Antibody Fv variants against Phage Tail Protein X

Target, bacterial Phage Tail Protein X: MRRYITVQGQTWDQIAYELYGNEYICDKIMDLNRDKLDYFVFPAGVELIVPDKEFAISETVPSDYPAWRAMLNAKG

Starting antibody Fv: VH: QVQLVQSGAEVKKPGASVKVSCKASGYTFTDYSMNWVRQAPGQGLEWMGEIFIRPGVAYYDEKFQGRVTMTRDTSISTAYMELSRLRSDDTAVYYCARLKLSDDVSFDYWGQGTTVTVSS VL: DIQMTQSPSFLSASVGDRVTITCRASQSVKNLLAWYQQKPEKAPKRLIYKASTLQSGVPSRFSGSGSGTEFTLTISSLQPEDFATYYCQQASSNSTTFGQGTKLEIK

The two are predicted to dock like this:
């Protein structure tokens, strides 16, 4: 696992897309940063823990992904 | 046609810095990360780090942390690697290599390499 | 760090031979392993990725197999242009690592 410093205006799904090419990795990033789940749109300079490539490449998000996590992605 | 074209050979003194460029063409530059790999004479391949082109965020192997800086300029589709406080064991061929940010974790295209010679 | 060990380090074979190169990882890398060919004075060229997927434009005499910690690259009928050094690469961790290489000479 490694650290990521946010850029002003990023969202969880944008960070997942920019690092892994896959917006659905955002749930794994959020699971690693439970103390930061109140962010919806990041200011610059927030330190996140992001998963290793192995976990990002080998993971698939089920089609019935829980709605509460989708709502969490939508909340700022 | 995908191309990664690197800057020319460099000869440096110990203690100096070198900045190698890698100009990309033939693909969407921002959909990839750019990786830097070096190879000392007669030796194997050594990964130095990568830069995620869209956010401009770089990660370095621990042995280069503090001496290497990876940047990019998206307006000219060019990635850069700068290595400071050079020493003789930094003599190597330096390659850029791209990584697609999806289900691929290895390098499909490489630059031609840039020879950096550090002589005392 | 995941250590990658190739065997053999050096191999001499005749045109038409079946050649196998082995790569072992110090821990599981699942199928996130690639094989590269490097000729003298040239950049590496990817042959195989995800352990067994053949890169477009690579001859079908090249094949890869394995998962977890043990992987093989096979050349089914060695050609003169296959003289090169071959590297495996694990791609499962943040700090990707290469095997030490296998130098293949054609008799």
């Amino acid at each position: 696992m490694r650290r990521y410093i946010t850029v002003q205006g990023q969202t969880w799904d944008q960070i997942a897309y920019e690092l892994y090419g896959n917006e659905y990795i955002c749930d794994k990033i959020m699971d690693l940063n439970r103390d930061k789940l109140d962010y919806f749109v990041f200011p610059a300079g927030v330190e996140l823990i992001v998963p290793d490539k192995e976990f990002a490449i080998s993971e698939t998000v089920p089609s019935d992904y829980p709605a509460w996590r989708a709502m969490l992605n939508a909340k700022g | 046609q995908v191309q990664l074209v690197q800057s020319g050979a460099e000869v440096k003194k110990p203690g100096a810095s070198v900045k190698v460029s890698c100009k990309a063409s033939g693909y969407t530059f921002t959909d990839y990360s750019m990786n830097w790999v070096r190879q000392a004479p007669g030796q194997g391949l050594e990964w130095m780090g990568e830069i995620f082109i869209r956010p401009g965020v770089a990660y370095y192997d621990e042995k280069f942390q503090g001496r290497v800086t990876m940047t990019r300029d998206t307006s000219i589709s060019t990635a850069y690697m700068e290595l400071s406080r050079l020493r003789s064991d930094d003599t190597a061929v330096y390659y850029c290599a791209r990584l697609k940010l999806s289900d691929d974790v290895s390098f499909d295209y490489w630059g031609q390499g840039t020879t950096v010679t550090v002589s005392s | 760090d995941i250590q990658m060990t190739q065997s053999p380090s050096f191999l001499s074979a005749s045109v038409g031979d079946r050649v196998t190169i082995t790569c072992r990882a110090s821990q599981s890398v699942k199928n996130l392993l690639a094989w590269y060919q490097q000729k003298p004075e040239k950049a590496p060229k990817r042959l195989i990725y995800k352990a067994s997927t053949l890169q477009s434009g690579v001859p079908s005499r090249f094949s890869g197999s394995g998962s977890g910690t043990e992987f093989t690259l096979t050349i089914s009928s060695l050609q003169p242009e296959d003289f090169a050094t071959y590297y495996c690469q694990q791609a499962s961790s943040n700090s990707t690592t290469f095997g030490q290489g296998t130098k293949l000479e054609i008799k």

The site includes the target's strand residues R2, R3, Y4 and V50, a helical stretch from Y17 to Y20 followed by G21, and a helix and loop region from D52 to S58. Antibody residues are marked VH or VL, and unmarked residues belong to the target. Numbering is sequential along each chain and follows no antibody scheme. All structures and binding changes described here are computed, and none has been confirmed by measurement. Each variant is compared with the parent sequence, the best design up to that point.

1. Q: VL S93 has no steady contact with the target. What does VL S93E do?

A: Predicted affinity decreases sharply, and the starting design remains the parent sequence. No reliable bound structure emerges, so contacts cannot explain the loss. One possibility is that a longer, acidic side chain fits poorly near the target's D52.

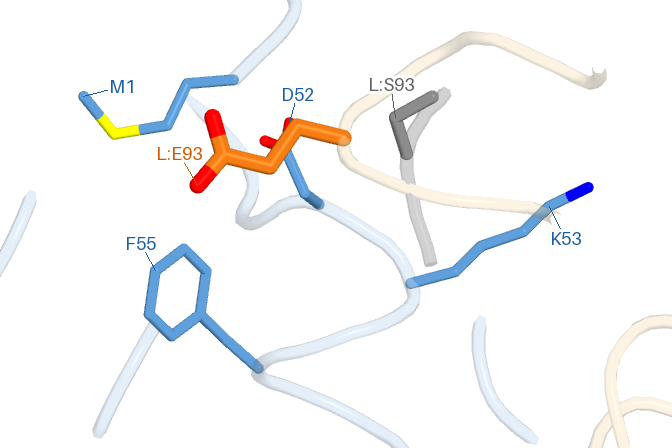
VL S93E is overlaid on the parent pose, with the old side chain gray, the new one orange, and target M1, D52, K53 and F55 blue. The close-ups each come from a single predicted structure, whose polar contacts are dashed; only those that persist from model to model count as bonds in the text.

2. Q: VH E50 forms salt bridges with R2 and K53, while VL N94 rests against R2 and D52 and hydrogen-bonds to D52. How does VH E50D + VL N94D fare?

A: It ranks far lower, has no dependable pose and is dropped. The shorter acid at VH 50 may not reach both basic partners, and aspartate at VL 94 may repel D52. Either replacement could be responsible.

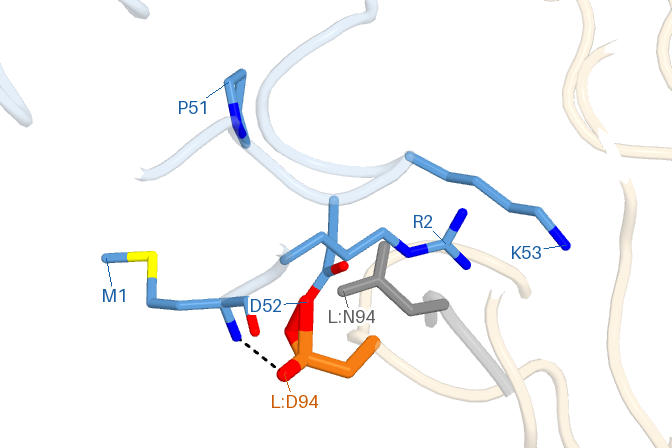
VL N94D is shown with target M1, R2, P51, D52 and K53.

3. Q: What if VL N94K alone replaces the asparagine that meets R2 and D52?

A: Predicted binding is greatly reduced, so asparagine stays. The binding mode is uncertain, but lysine probably cannot copy the compact amide's hydrogen bonding, and it brings a positive charge close to R2.

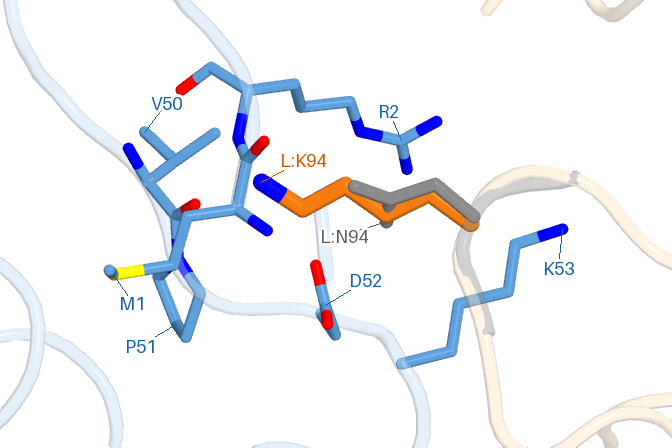
VL N94K is overlaid on the parent pose beside target M1, R2, V50, P51, D52 and K53.

4. Q: VH Y59 lies against R2 and hydrogen-bonds to the R3 backbone, whereas VL S93 has no consistent partner. What follows from VH Y59L + VL S93M?

A: The pair is predicted to be very harmful and is not kept. No convincing complex forms in the model. Leucine lacks both the ring and the hydroxyl that seem to suit this strand, though the added bulk of methionine could also contribute.

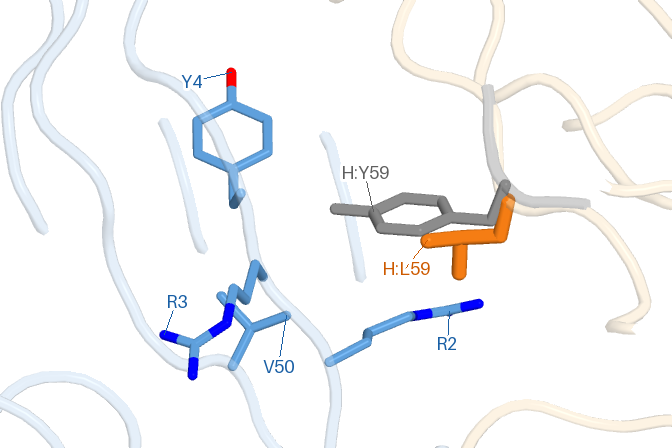
VH Y59L is overlaid on the parent pose near target R2, R3, Y4 and V50.

5. Q: VH P55 sits against E18, and VH L99 only grazes K53. How does VH P55R + VH L99Y compare?

A: It ranks much lower, leaving the parent sequence as it was. Arginine might seem a natural partner for E18, but there is no trustworthy pose to show that pairing. Losing proline may loosen CDR-H2, or tyrosine may crowd the base of CDR-H3.

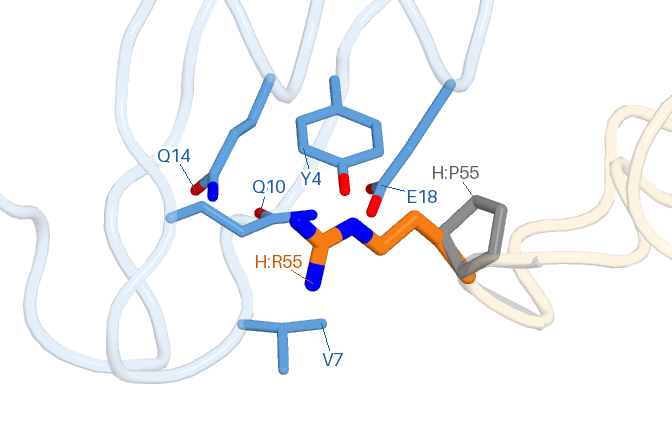
VH P55R is overlaid on the parent pose with target Y4, V7, Q10, Q14 and E18.

6. Q: VH D103, in CDR-H3, makes marginal contact with I57. What is the effect of VH D103E?

A: Predicted binding is essentially unchanged, and the replacement is not carried forward. The glutamate finds no steady partner. Elsewhere, VH R54 meets Y17, VL L32 meets I57 and VH S102 gains a backbone hydrogen bond with Y20, while VL S92 loses its backbone bond with E54. The length of this peripheral acid seems to matter little.

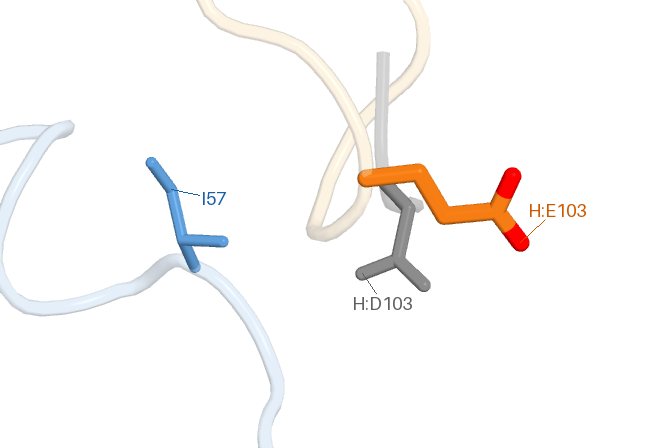
VH D103E is shown beside target I57.

7. Q: VL A91, in CDR-L3, just brushes K53. What happens with VL A91G?

A: Predicted affinity increases, and this variant becomes the parent sequence. Glycine itself makes no steady target contact. VH R54 gains contact with Y17, while VL S92 loses its packing and backbone hydrogen bond with E54. These shifts do not clearly explain the gain, although removing the methyl group may let the loop settle more comfortably.

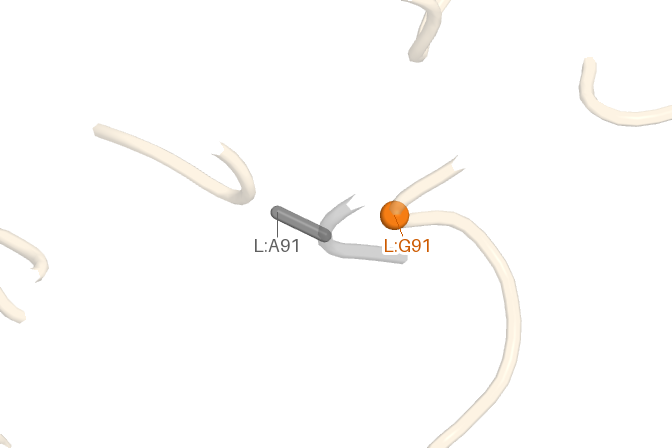
VL A91G is shown, with no target residue close enough to be drawn.

8. Q: VL K30 forms a salt bridge with E54, and VL N94 now contacts and hydrogen-bonds to both R2 and D52. Where does VL K30F + VL N94W rank?

A: It ranks far lower and is set aside without a credible pose. Phenylalanine cannot keep the salt bridge, and tryptophan may be too large for the polar space between R2 and D52. Their separate costs are unknown.

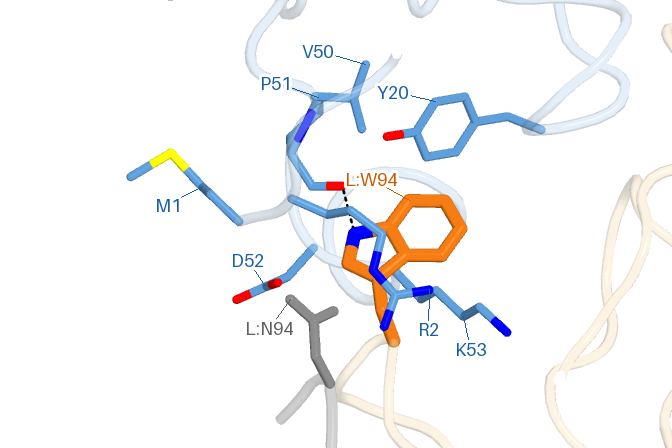
VL N94W is shown among target M1, R2, Y20, V50, P51, D52 and K53.

9. Q: VH E50 pairs with R2 and K53, and VH Y59 engages R2 and the R3 backbone. What does VH E50Y + VH Y59F do?

A: It is expected to reduce affinity severely, so both parent residues stay. The model cannot place the antibody with confidence. Likely causes are the loss of the negative charge facing two basic residues, the loss of the hydroxyl that reaches R3, or both.

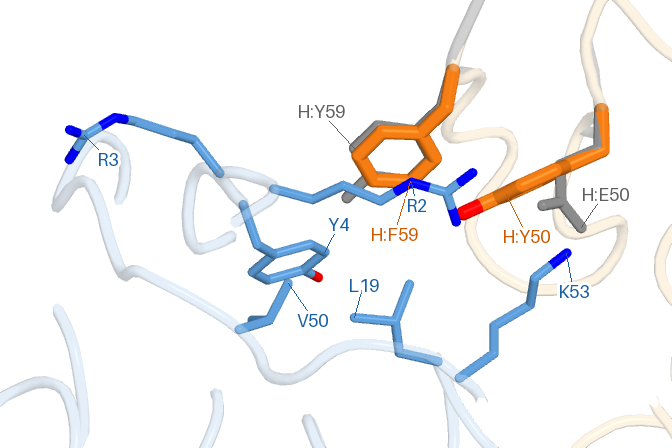
VH E50Y + VH Y59F is overlaid on the parent pose with target R2, R3, Y4, L19, V50 and K53.

10. Q: VH F52 contacts L19, and VH L101 contacts the neighbouring Y20. What comes of VH F52V + VH L101Y?

A: Predicted binding is improved, and both replacements enter the parent sequence. Valine still reaches L19, while tyrosine hydrogen-bonds to R2 and nestles against L19, Y20 and K53. VL S92 also trades a hydrogen bond to E54 for packing against it. A ring with a polar tip plausibly suits this partly hydrophobic, partly basic patch, and the smaller valine may make room for it, but neither replacement is tested alone.

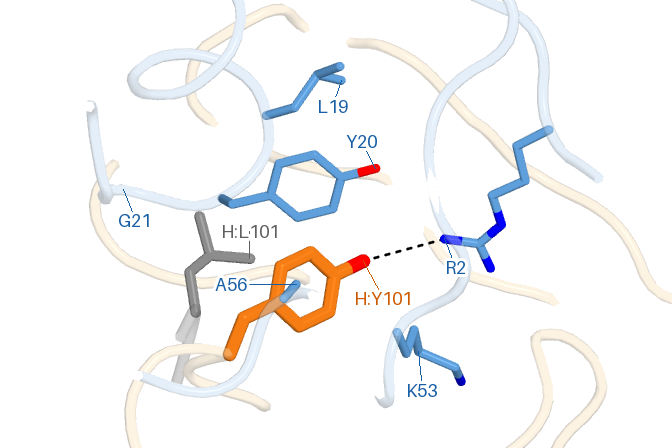
VH L101Y is shown with target R2, L19, Y20, G21, K53 and A56.

11. Q: VH V52 touches L19, and VH R54 lies along Y17 and E18. How does VH V52L + VH R54E fare?

A: Predicted affinity decreases steeply, and the pair is discarded. With no reliable pose, the cause can only be inferred: glutamate may repel E18, and leucine's different branching may fit less well beside L19.

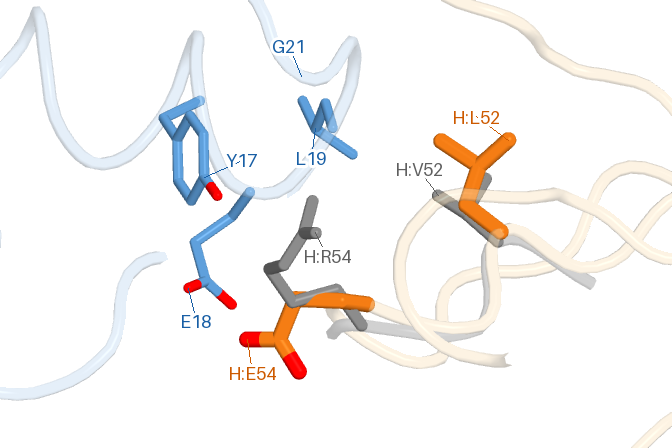
VH V52L + VH R54E is overlaid on the parent pose near target Y17, E18, L19 and G21.

12. Q: What if VH V52W alone replaces the valine that touches L19?

A: This is predicted to be very harmful, so valine stays. No well-defined complex results. Phenylalanine is accommodated here in earlier designs, but tryptophan is larger still and may compete for space with VH Y101, which also contacts L19.

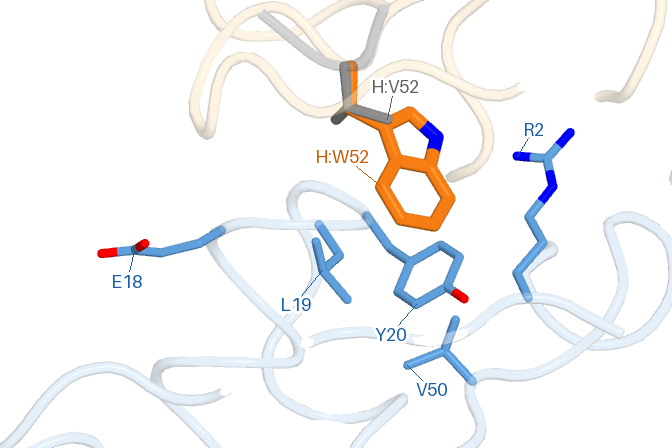
VH V52W is shown with target R2, E18, L19, Y20 and V50.

13. Q: VH Y59 and VL N94 both contact R2, and they hydrogen-bond to the R3 backbone and D52, respectively. What is the effect of VH Y59D + VL N94L?

A: Predicted binding is strongly reduced, the pose is unresolved and neither replacement is kept. Aspartate could attract R2 but probably lacks tyrosine's reach and flat surface. Leucine is close to asparagine in size, yet its side chain cannot hydrogen-bond.

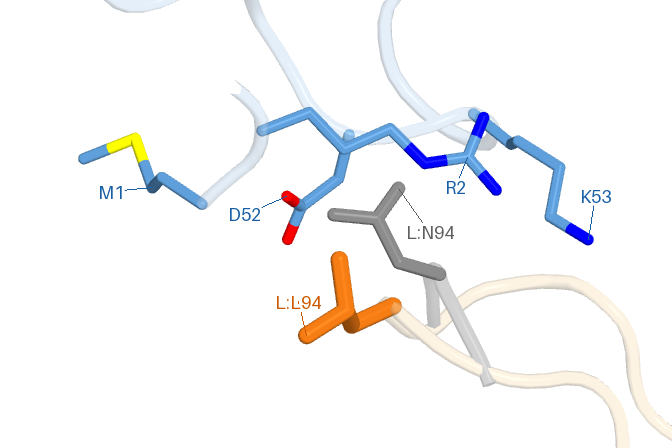
VL N94L is overlaid on the parent pose beside target M1, R2, D52 and K53.

14. Q: VH R54 rests on Y17 and E18, while VH D104 scarcely reaches I57. How does VH R54K + VH D104Y compare?

A: It ranks far below the parent sequence and is dropped, with no dependable structure to inspect. Lysine keeps the charge but may miss the packing of arginine's flat guanidinium group. Alternatively, the new tyrosine may disturb CDR-H3.

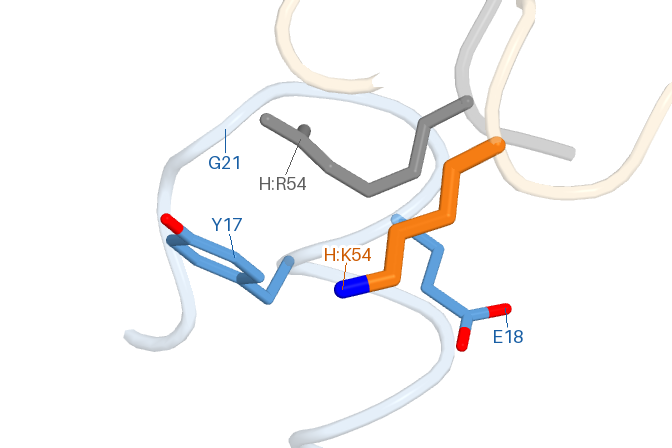
VH R54K is shown with target Y17, E18 and G21.

15. Q: In the present parent sequence, VL S93 lightly touches K53. What does VL S93E do in this setting?

A: It is again expected to reduce affinity greatly, and serine stays. The pose is uncertain, but any attraction to K53 may be outweighed by crowding or by the nearby acids D52 and E54.

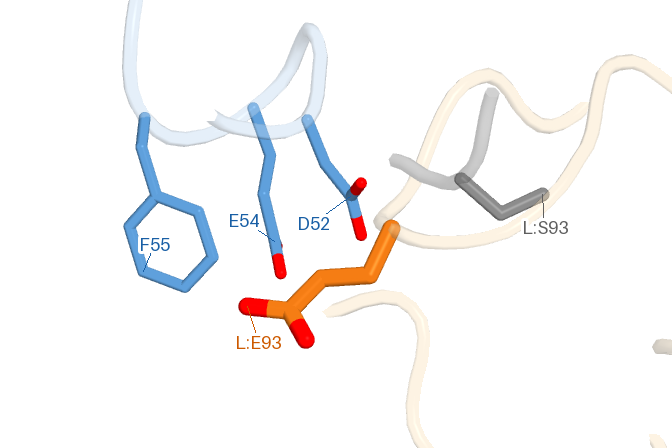
VL S93E is overlaid on the parent pose with target D52, E54 and F55.

16. Q: VH V105 contacts I57, and VL S92 lies against E54. What follows from VH V105Q + VL S92R?

A: The pair is expected to enhance affinity and is carried forward. Glutamine keeps the I57 contact, rests against K53 and hydrogen-bonds to its backbone. Arginine keeps the E54 contact and adds a salt bridge to it. VH E50 also gains packing with K53, while three interactions disappear: VL L32 against E54, the VL N94 backbone bond to R2 and the VL T96 hydrogen bond to K53. The longer side chains probably help by reaching unused polar partners, though their contributions cannot be separated.

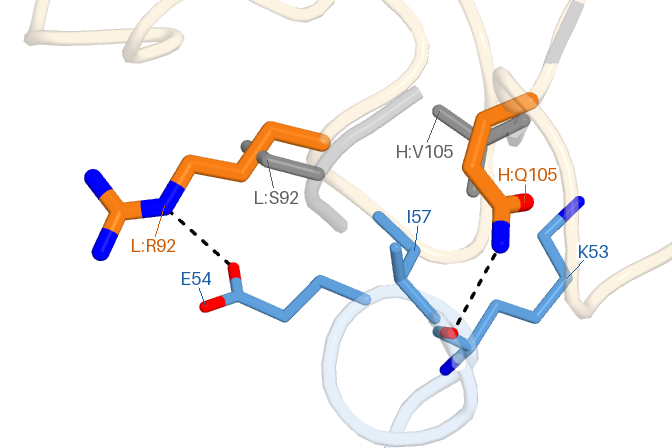
VH V105Q + VL S92R is shown with target K53, E54 and I57.

The best design overall is variant 16: VH: QVQLVQSGAEVKKPGASVKVSCKASGYTFTDYSMNWVRQAPGQGLEWMGEIVIRPGVAYYDEKFQGRVTMTRDTSISTAYMELSRLRSDDTAVYYCARLKYSDDQSFDYWGQGTTVTVSS VL: DIQMTQSPSFLSASVGDRVTITCRASQSVKNLLAWYQQKPEKAPKRLIYKASTLQSGVPSRFSGSGSGTEFTLTISSLQPEDFATYYCQQGRSNSTTFGQGTKLEIK

It carries VH F52V + VH L101Y + VH V105Q + VL A91G + VL S92R, ranks far higher than the start and has a confidently predicted interface.

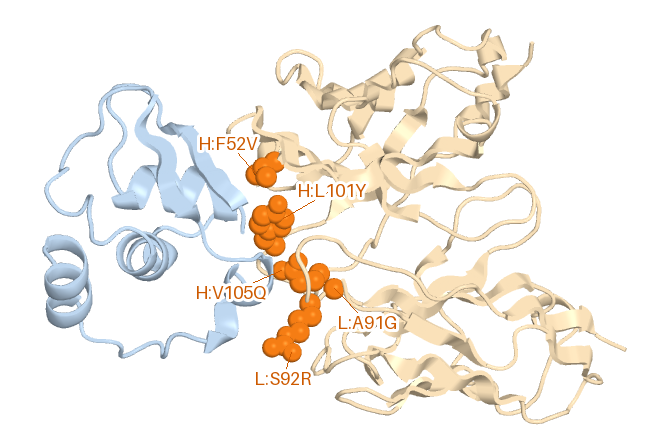
The final complex is shown with the target pale blue, the antibody pale orange and the side chains that differ from the start as orange spheres.

For this target, the predictions favor matched charges: glutamate at VH 50 for R2 and K53, and basic side chains at VL 30 and VL 92 for E54. They also favor residues that both pack and hydrogen-bond, namely VH Y59 along R2 and R3, VH Y101 among R2, Y20 and K53, VH Q105 at K53 and I57, and the compact VL N94 at R2, D52 and K53. VH V52, VH V57 and VL L32 supply hydrophobic contacts with L19, Y4 and I57, while VH R54 and VH P55 cover the helix at Y17 and E18. Glycine is preferred to alanine at VL 91 despite making no steady contact.

The clearest things to avoid are glutamate at VL 93, lysine at VL 94 and tryptophan at VH 52, each predicted to be very harmful by itself. The predictions also favor leaving VH E50, VH R54, VH P55, VH Y59 and VL K30 in place, although that evidence comes only from paired replacements.